# Designing a minibinder against a DUF5678 domain-containing protein

The surface covered by this binder ran from a hydrophobic patch among the target's helices, along an exposed strand and an arginine-bearing loop, to a cluster of aromatic residues near the C-terminus. The target was a DUF5678 domain-containing protein from an Acidobacteriota bacterium, and the binder was a 79-residue minibinder with three helices and a three-stranded sheet. All structures and effects on binding described here were inferred by computation, not observed in experiments.

Target sequence: MRTGAARQLDLESQNPTPESFLEEIRAIFNSGTLQGAREVAERGLALYPDHPELKRLHHVLRPFEVRSVPGGRNIPDRRDTYEWLRQNAAKYKGQWVAVLGTDLIAASPDLDEVREAVRSRNLSALPLFHYFA

Starting binder: DLLDEILNAKSPLERAKLIAIAVLKELIKTGKFDKDLALHIIKHIRMDRYEGSDFEVRIEGDKLIVEFPGGFEIIIPLN

Here is the predicted structure of the unmutated complex.
Amino acid sequence: MRTGAARQLDLESQNPTPESFLEEIRAIFNSGTLQGAREVAERGLALYPDHPELKRLHHVLRPFEVRSVPGGRNIPDRRDTYEWLRQNAAKYKGQWVAVLGTDLIAASPDLDEVREAVRSRNLSALPLFHYFA
Amino acid sequence: DLLDEILNAKSPLERAKLIAIAVLKELIKTGKFDKDLALHIIKHIRMDRYEGSDFEVRIEGDKLIVEFPGGFEIIIPLN
């Protein structure tokens, strides 16, 4: 990978290449925003309008929407559960778990065993199911 | 890497799921979304297993919808 300073000097002394745009798109996709990466693809297409990879990147990075919809699902507060998951990931690698609050209900490589254990416990609230890959 | 996975996706649905993962990573960076919930969702999208999860993935027309607790939604075009 070329250095940032060396790359900048190359751009100032000659036309950028399709490959330079592709590298910048990847860098911004990984460290910045999808819109930022898409804007680089647009600049590349201004110089290389028929370049197939730039066209493809411009298409797949199409704008997305984020919205709030009133009356969304009411789920128990899971902050303690997510902390438990983080702390216990190595111990249950390769297994499904069902956790209510910080109480481990069941763990098994077989989801159906975990589902059955949950059903048999007559719990007061819905546990969170999670797989540790 | 994730961009390579998106470019090599075998279907519009697979691509949209991978794009949803990229969106979740962006939202974590901005501090606008809970990191633990986002990481949980990313893991389950990658496994294509949604049983007992706190989120929903559905198709409405030509869009993939990822709905989170409280009605927050990410909407990804399929094509």

At the outset, the binder's first two helices covered target F29, L34, L57 and V60. Its third strand paired with the target strand around E65 and R67, while its third helix faced target Y82, W96, H130 and Y131. Each trial altered the current lead, the best design up to that point, which was initially the starting binder.

## Helices 3 and 1 against the aromatic surfaces

The first trial, D36->E, was predicted to leave binding about the same, and the starting design remained the lead. In helix 3, the aspartate had rested against target Y82 and formed a salt bridge with target R86. Glutamate kept the charge but, one methylene longer, found no consistent partner. That salt bridge therefore seemed to contribute little.

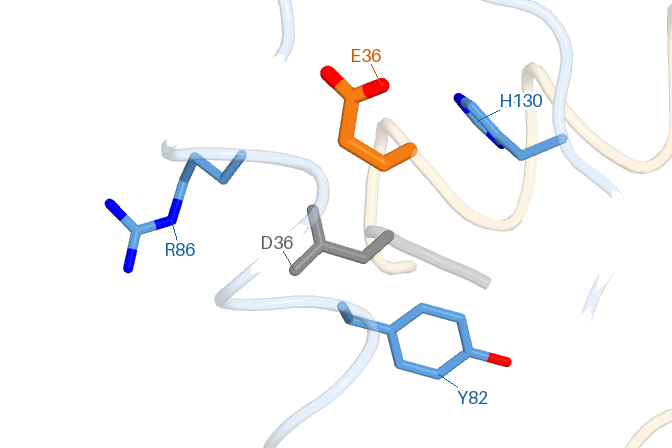
D36->E near target Y82, R86 and H130, with the old side chain in gray, the new one in orange and target residues in blue. Each close-up shows one of several predicted models, with close polar atoms joined by dashes; the text counts only contacts that most of the models share.

I6->V, in helix 1, made no appreciable difference to predicted binding and was not kept. Isoleucine had reached both F29 and V60 of the target, whereas the shorter valine reached only F29. Binder D1 meanwhile gained a hydrogen bond to target N30, and binder K29 lost one. The hydrophobic patch apparently tolerated slightly less coverage.

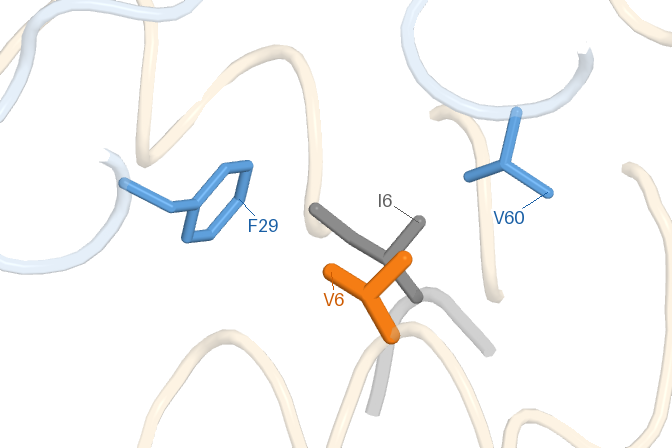
Position 6 with the change I6->V, beside target F29 and V60.

K43->Q + I74->V was predicted to strengthen binding, and this design became the current lead. In helix 3, lysine had simply lain against target H130; glutamine instead met target Y131 and hydrogen-bonded to its backbone. In strand 3, isoleucine had only grazed target E65 and V66, while valine settled against target F64. Binder H44 also gained a hydrogen bond to the backbone of target F129, although some close contact with target H130 was lost.

A neutral amide suits exposed backbone because it can both donate and accept hydrogen bonds, and valine retains the branching that strands favor. Either change could have supplied the gain, since neither was tested alone.

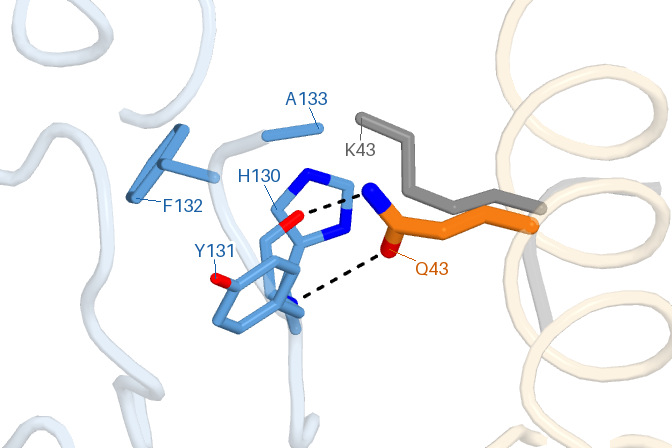
K43->Q with target H130, Y131, F132 and A133.

With M47->Q, predicted binding held level and the lead stayed in place. Glutamine lay against target W96 and Y131 just as methionine had, although binder Q43 lost its bond to the Y131 backbone. The two side chains are similar in length, so reach may have mattered more than hydrophobicity at this position of helix 3.

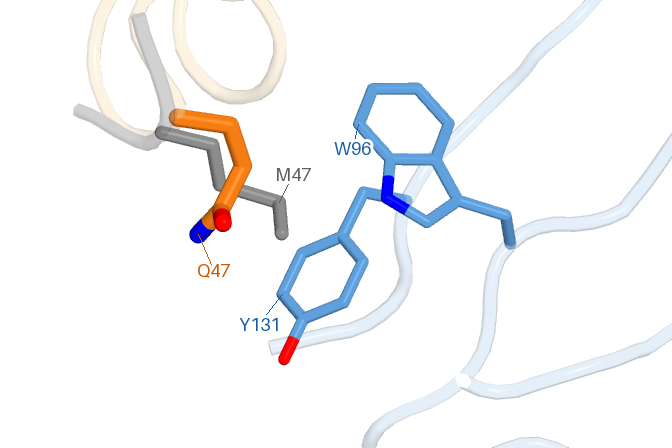
M47->Q alongside target W96 and Y131.

## The helical patch and the adjoining strand

E26->A + E67->P was predicted to weaken binding, so both changes were dropped. In helix 2, glutamate 26 had contacted target T33 and hydrogen-bonded to the backbone of target L34. Alanine could make no such side-chain bond and touched only target G32. In strand 2, glutamate 67 had leaned on target R73, a contact that proline gave up. Proline also lacks a backbone NH and often disrupts sheets. The lost hydrogen bond and a disturbed strand were both plausible causes, and the trial could not separate them.

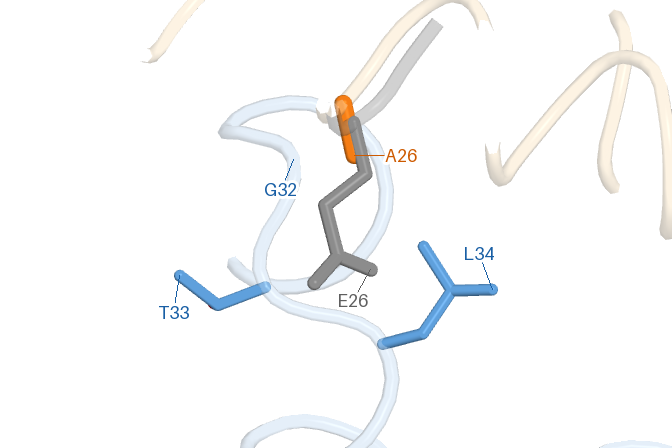
E26->A near target G32, T33 and L34.

The change P77->Y had essentially no predicted effect on binding and was set aside. Proline, in strand 3, had sat against target R62. Tyrosine made a backbone hydrogen bond to that residue, and also contacted and hydrogen-bonded to target E65. Such exposed polar bonds compete with water, which may explain why they brought no advantage.

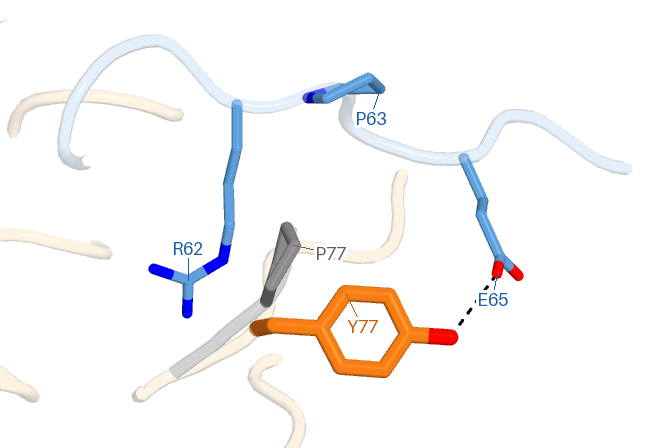
P77->Y among target R62, P63 and E65.

For L3->V, the prediction was of little change in binding, and leucine was retained. The smaller valine met the same target residues from helix 1, namely R26, F29 and L57. As at binder position 6, a somewhat shorter hydrophobic side chain appeared sufficient.

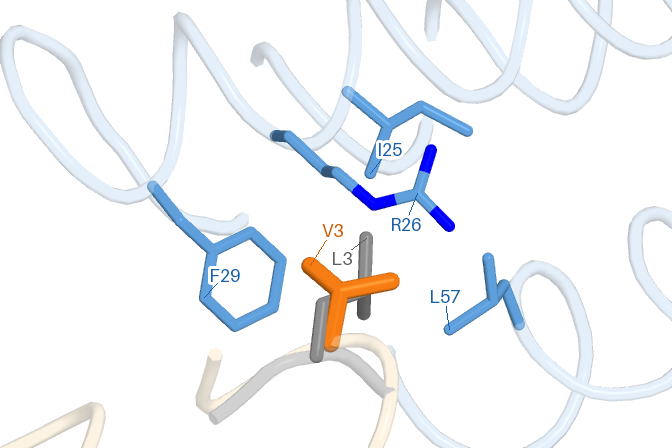
L3->V facing target I25, R26, F29 and L57.

V23->T + I65->M left predicted binding roughly where it was, and neither change was carried forward. In helix 2, valine had contacted target F64, whereas the similarly shaped but more polar threonine only brushed F64 and L34. Binder I19 picked up contact with F64, perhaps compensating. In strand 2, methionine stayed as marginal to target R67 as isoleucine had been.

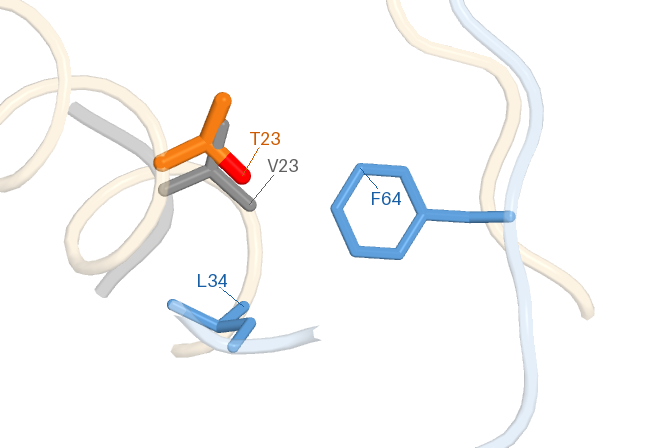
V23->T next to target L34 and F64.

## The target's central loop and its flanks

F55->L was predicted neither to improve nor to impair binding, so the lead stood. This binder loop residue had hydrogen-bonded to target R73 through its backbone. With leucine it scarcely reached R73, but binder E67 gained a backbone hydrogen bond to the same arginine. The aromatic ring did not appear essential to the interface.

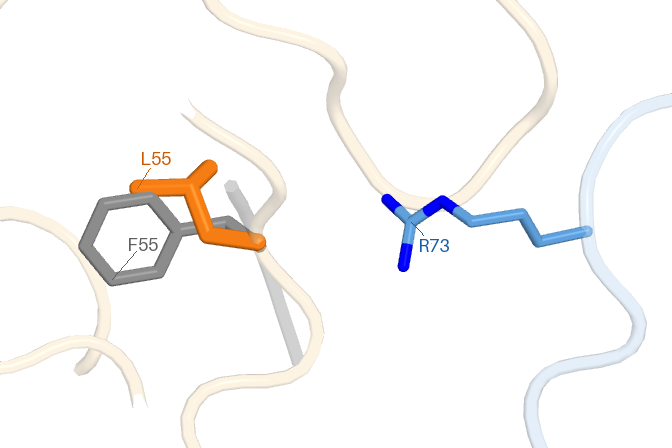
F55->L in the vicinity of target R73.

L37->M gave much the same predicted binding as the current lead and was not adopted. Leucine, in helix 3, had been at the edge of contact with target Y82, and the longer, more flexible methionine came to rest against it. This added contact brought no evident benefit.

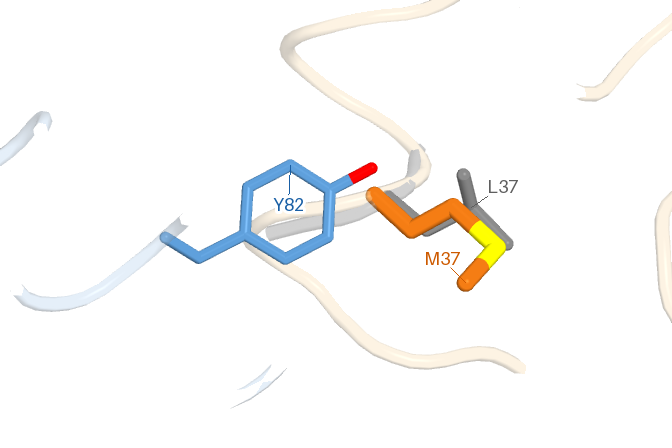
L37->M beside target Y82.

The change K63->R, in strand 2, did not noticeably shift predicted binding, and lysine stayed. Both residues formed a salt bridge with target E65. Either positive group seemed to serve, with no extra return from arginine's greater capacity for hydrogen bonding.

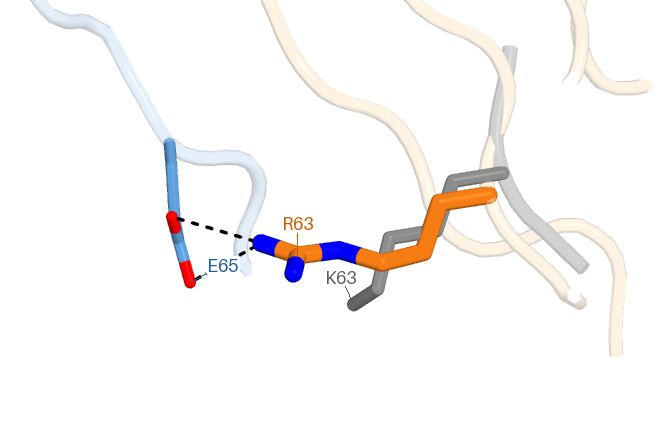
K63->R opposite target E65.

I6->Q + L37->E was predicted to impair binding and was discarded. Glutamine 6 kept the contact with target F29 and also reached V60. Glutamate 37 did far more than leucine had: it contacted target I75 and Y82, hydrogen-bonded to Y82 and formed a salt bridge with target R78. Elsewhere, however, binder H40 lost its hydrogen bond to target H130, and binder G52 lost its backbone pairing with target F129.

Both changes put polar groups where hydrophobic ones had been, and the cost of stripping away their water may have outweighed the new bonds. That reading fitted the tolerance of valine at position 6 and methionine at 37, but neither change could be blamed individually.

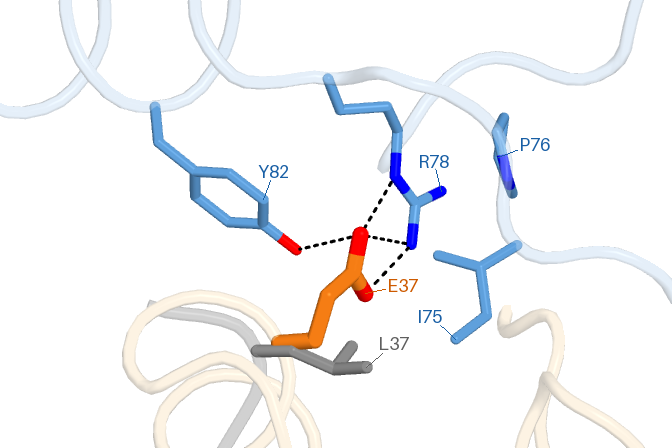
L37->E with target I75, P76, R78 and Y82.

Under F72->Y, binding was predicted to remain similar, and the lead was unchanged. Phenylalanine in strand 3 had lain against target V66, while tyrosine only skimmed target R67 and S68. The added hydroxyl found no hydrogen-bonding partner on the target, and the V66 contact appeared dispensable.

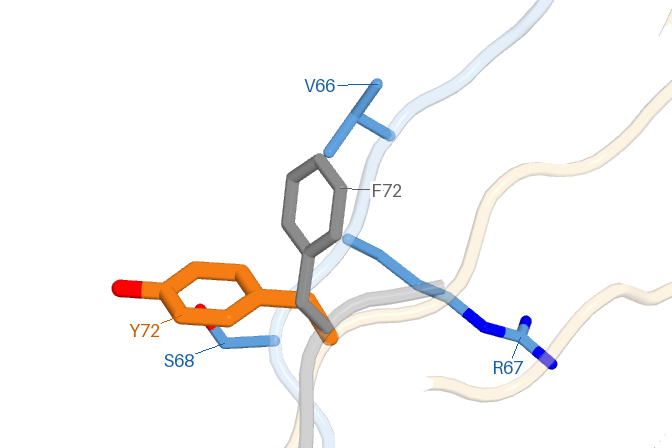
F72->Y near target V66, R67 and S68.

## The target's C-terminal strand and neighboring surfaces

H40->N was predicted to strengthen binding, and it joined Q43 and V74 in a new current lead. Histidine, in helix 3, had contacted target Y82 and L128 and hydrogen-bonded to target H130. Asparagine gave up L128, kept the other two interactions and added a hydrogen bond to the backbone of target F129. Binder E51 also came into contact with F129.

Because this change was made alone, the gain could be assigned to it. The likely explanation was that a compact amide could satisfy the target's backbone and its histidine at once, which the bulkier ring had not done.

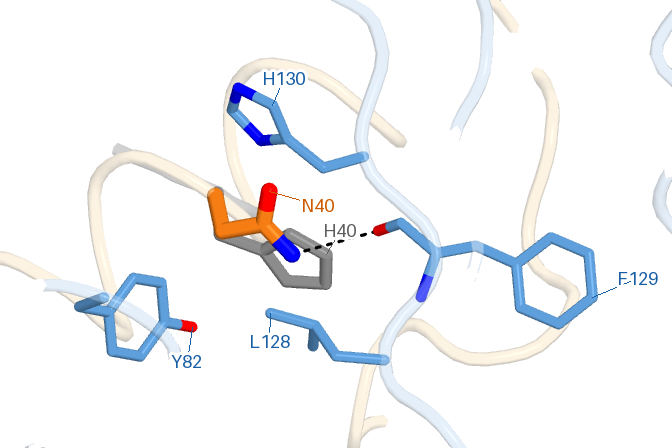
H40->N among target Y82, L128, F129 and H130.

F68->H produced no clear change in predicted binding and was left out. This strand 2 position was peripheral in both forms, with phenylalanine just grazing target R73 and histidine just grazing target I75. Farther away, binder R49 gained a salt bridge to target D112 but also approached the similarly charged R115, so those effects may have offset each other.

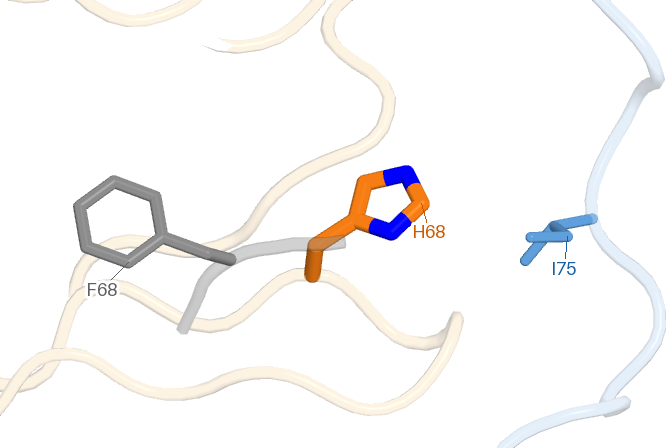
F68->H close to target I75.

I19->V + M47->Q was predicted to bind about as well as the current lead, which it did not replace. In helix 2, both isoleucine and valine made only glancing contact with target L34 and V60. Glutamine 47 again preserved the contacts with target W96 and Y131, and binder Q43 again lost its bond to the Y131 backbone without an evident penalty.

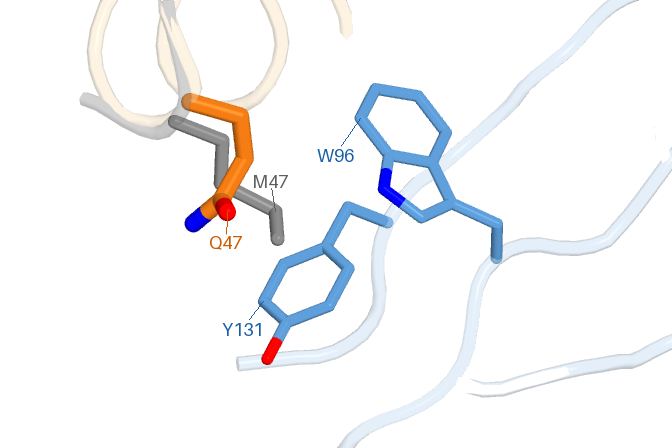
M47->Q against target W96 and Y131.

## The assembled interface

The best design overall carried H40->N + K43->Q + I74->V. It was predicted to bind far more strongly than the starting design, and its interface was modelled with confidence.

Final binder: DLLDEILNAKSPLERAKLIAIAVLKELIKTGKFDKDLALNIIQHIRMDRYEGSDFEVRIEGDKLIVEFPGGFEVIIPLN

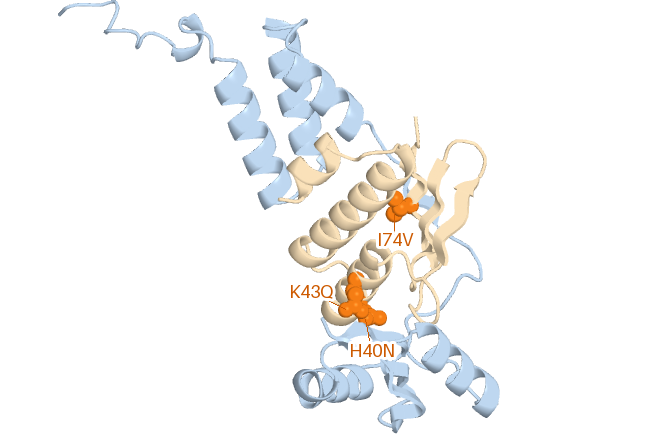
The whole final complex, with the target in pale blue, the binder in pale orange and side chains that differ from the start as orange spheres.

The predictions favored polar side chains able to hydrogen-bond to the target's C-terminal strand, from F129 to Y131. Asparagine at binder position 40 had the clearest support. Glutamine at 43 and valine at 74, the latter against target F64, were supported only as a pair. Binder H44 and G52 also bonded to the F129 backbone, while position 47 accepted either methionine or glutamine against target W96 and Y131.

Over target F29, L57 and V60, the models favored keeping hydrophobic residues at binder positions 3 and 6, with some freedom in size. Other features persisted without being tested directly: backbone pairing through binder G71, E73 and I75, and acidic binder residues D4, E51, D54 and E73 facing target R26, R115, R78 and R67, respectively.

The combinations to avoid, on these predictions, were polar replacements at binder positions 6 and 37, and removal of the E26 side chain together with a proline in strand 2. Extra contacts alone were a poor guide, since several variants gained them with no predicted improvement in binding.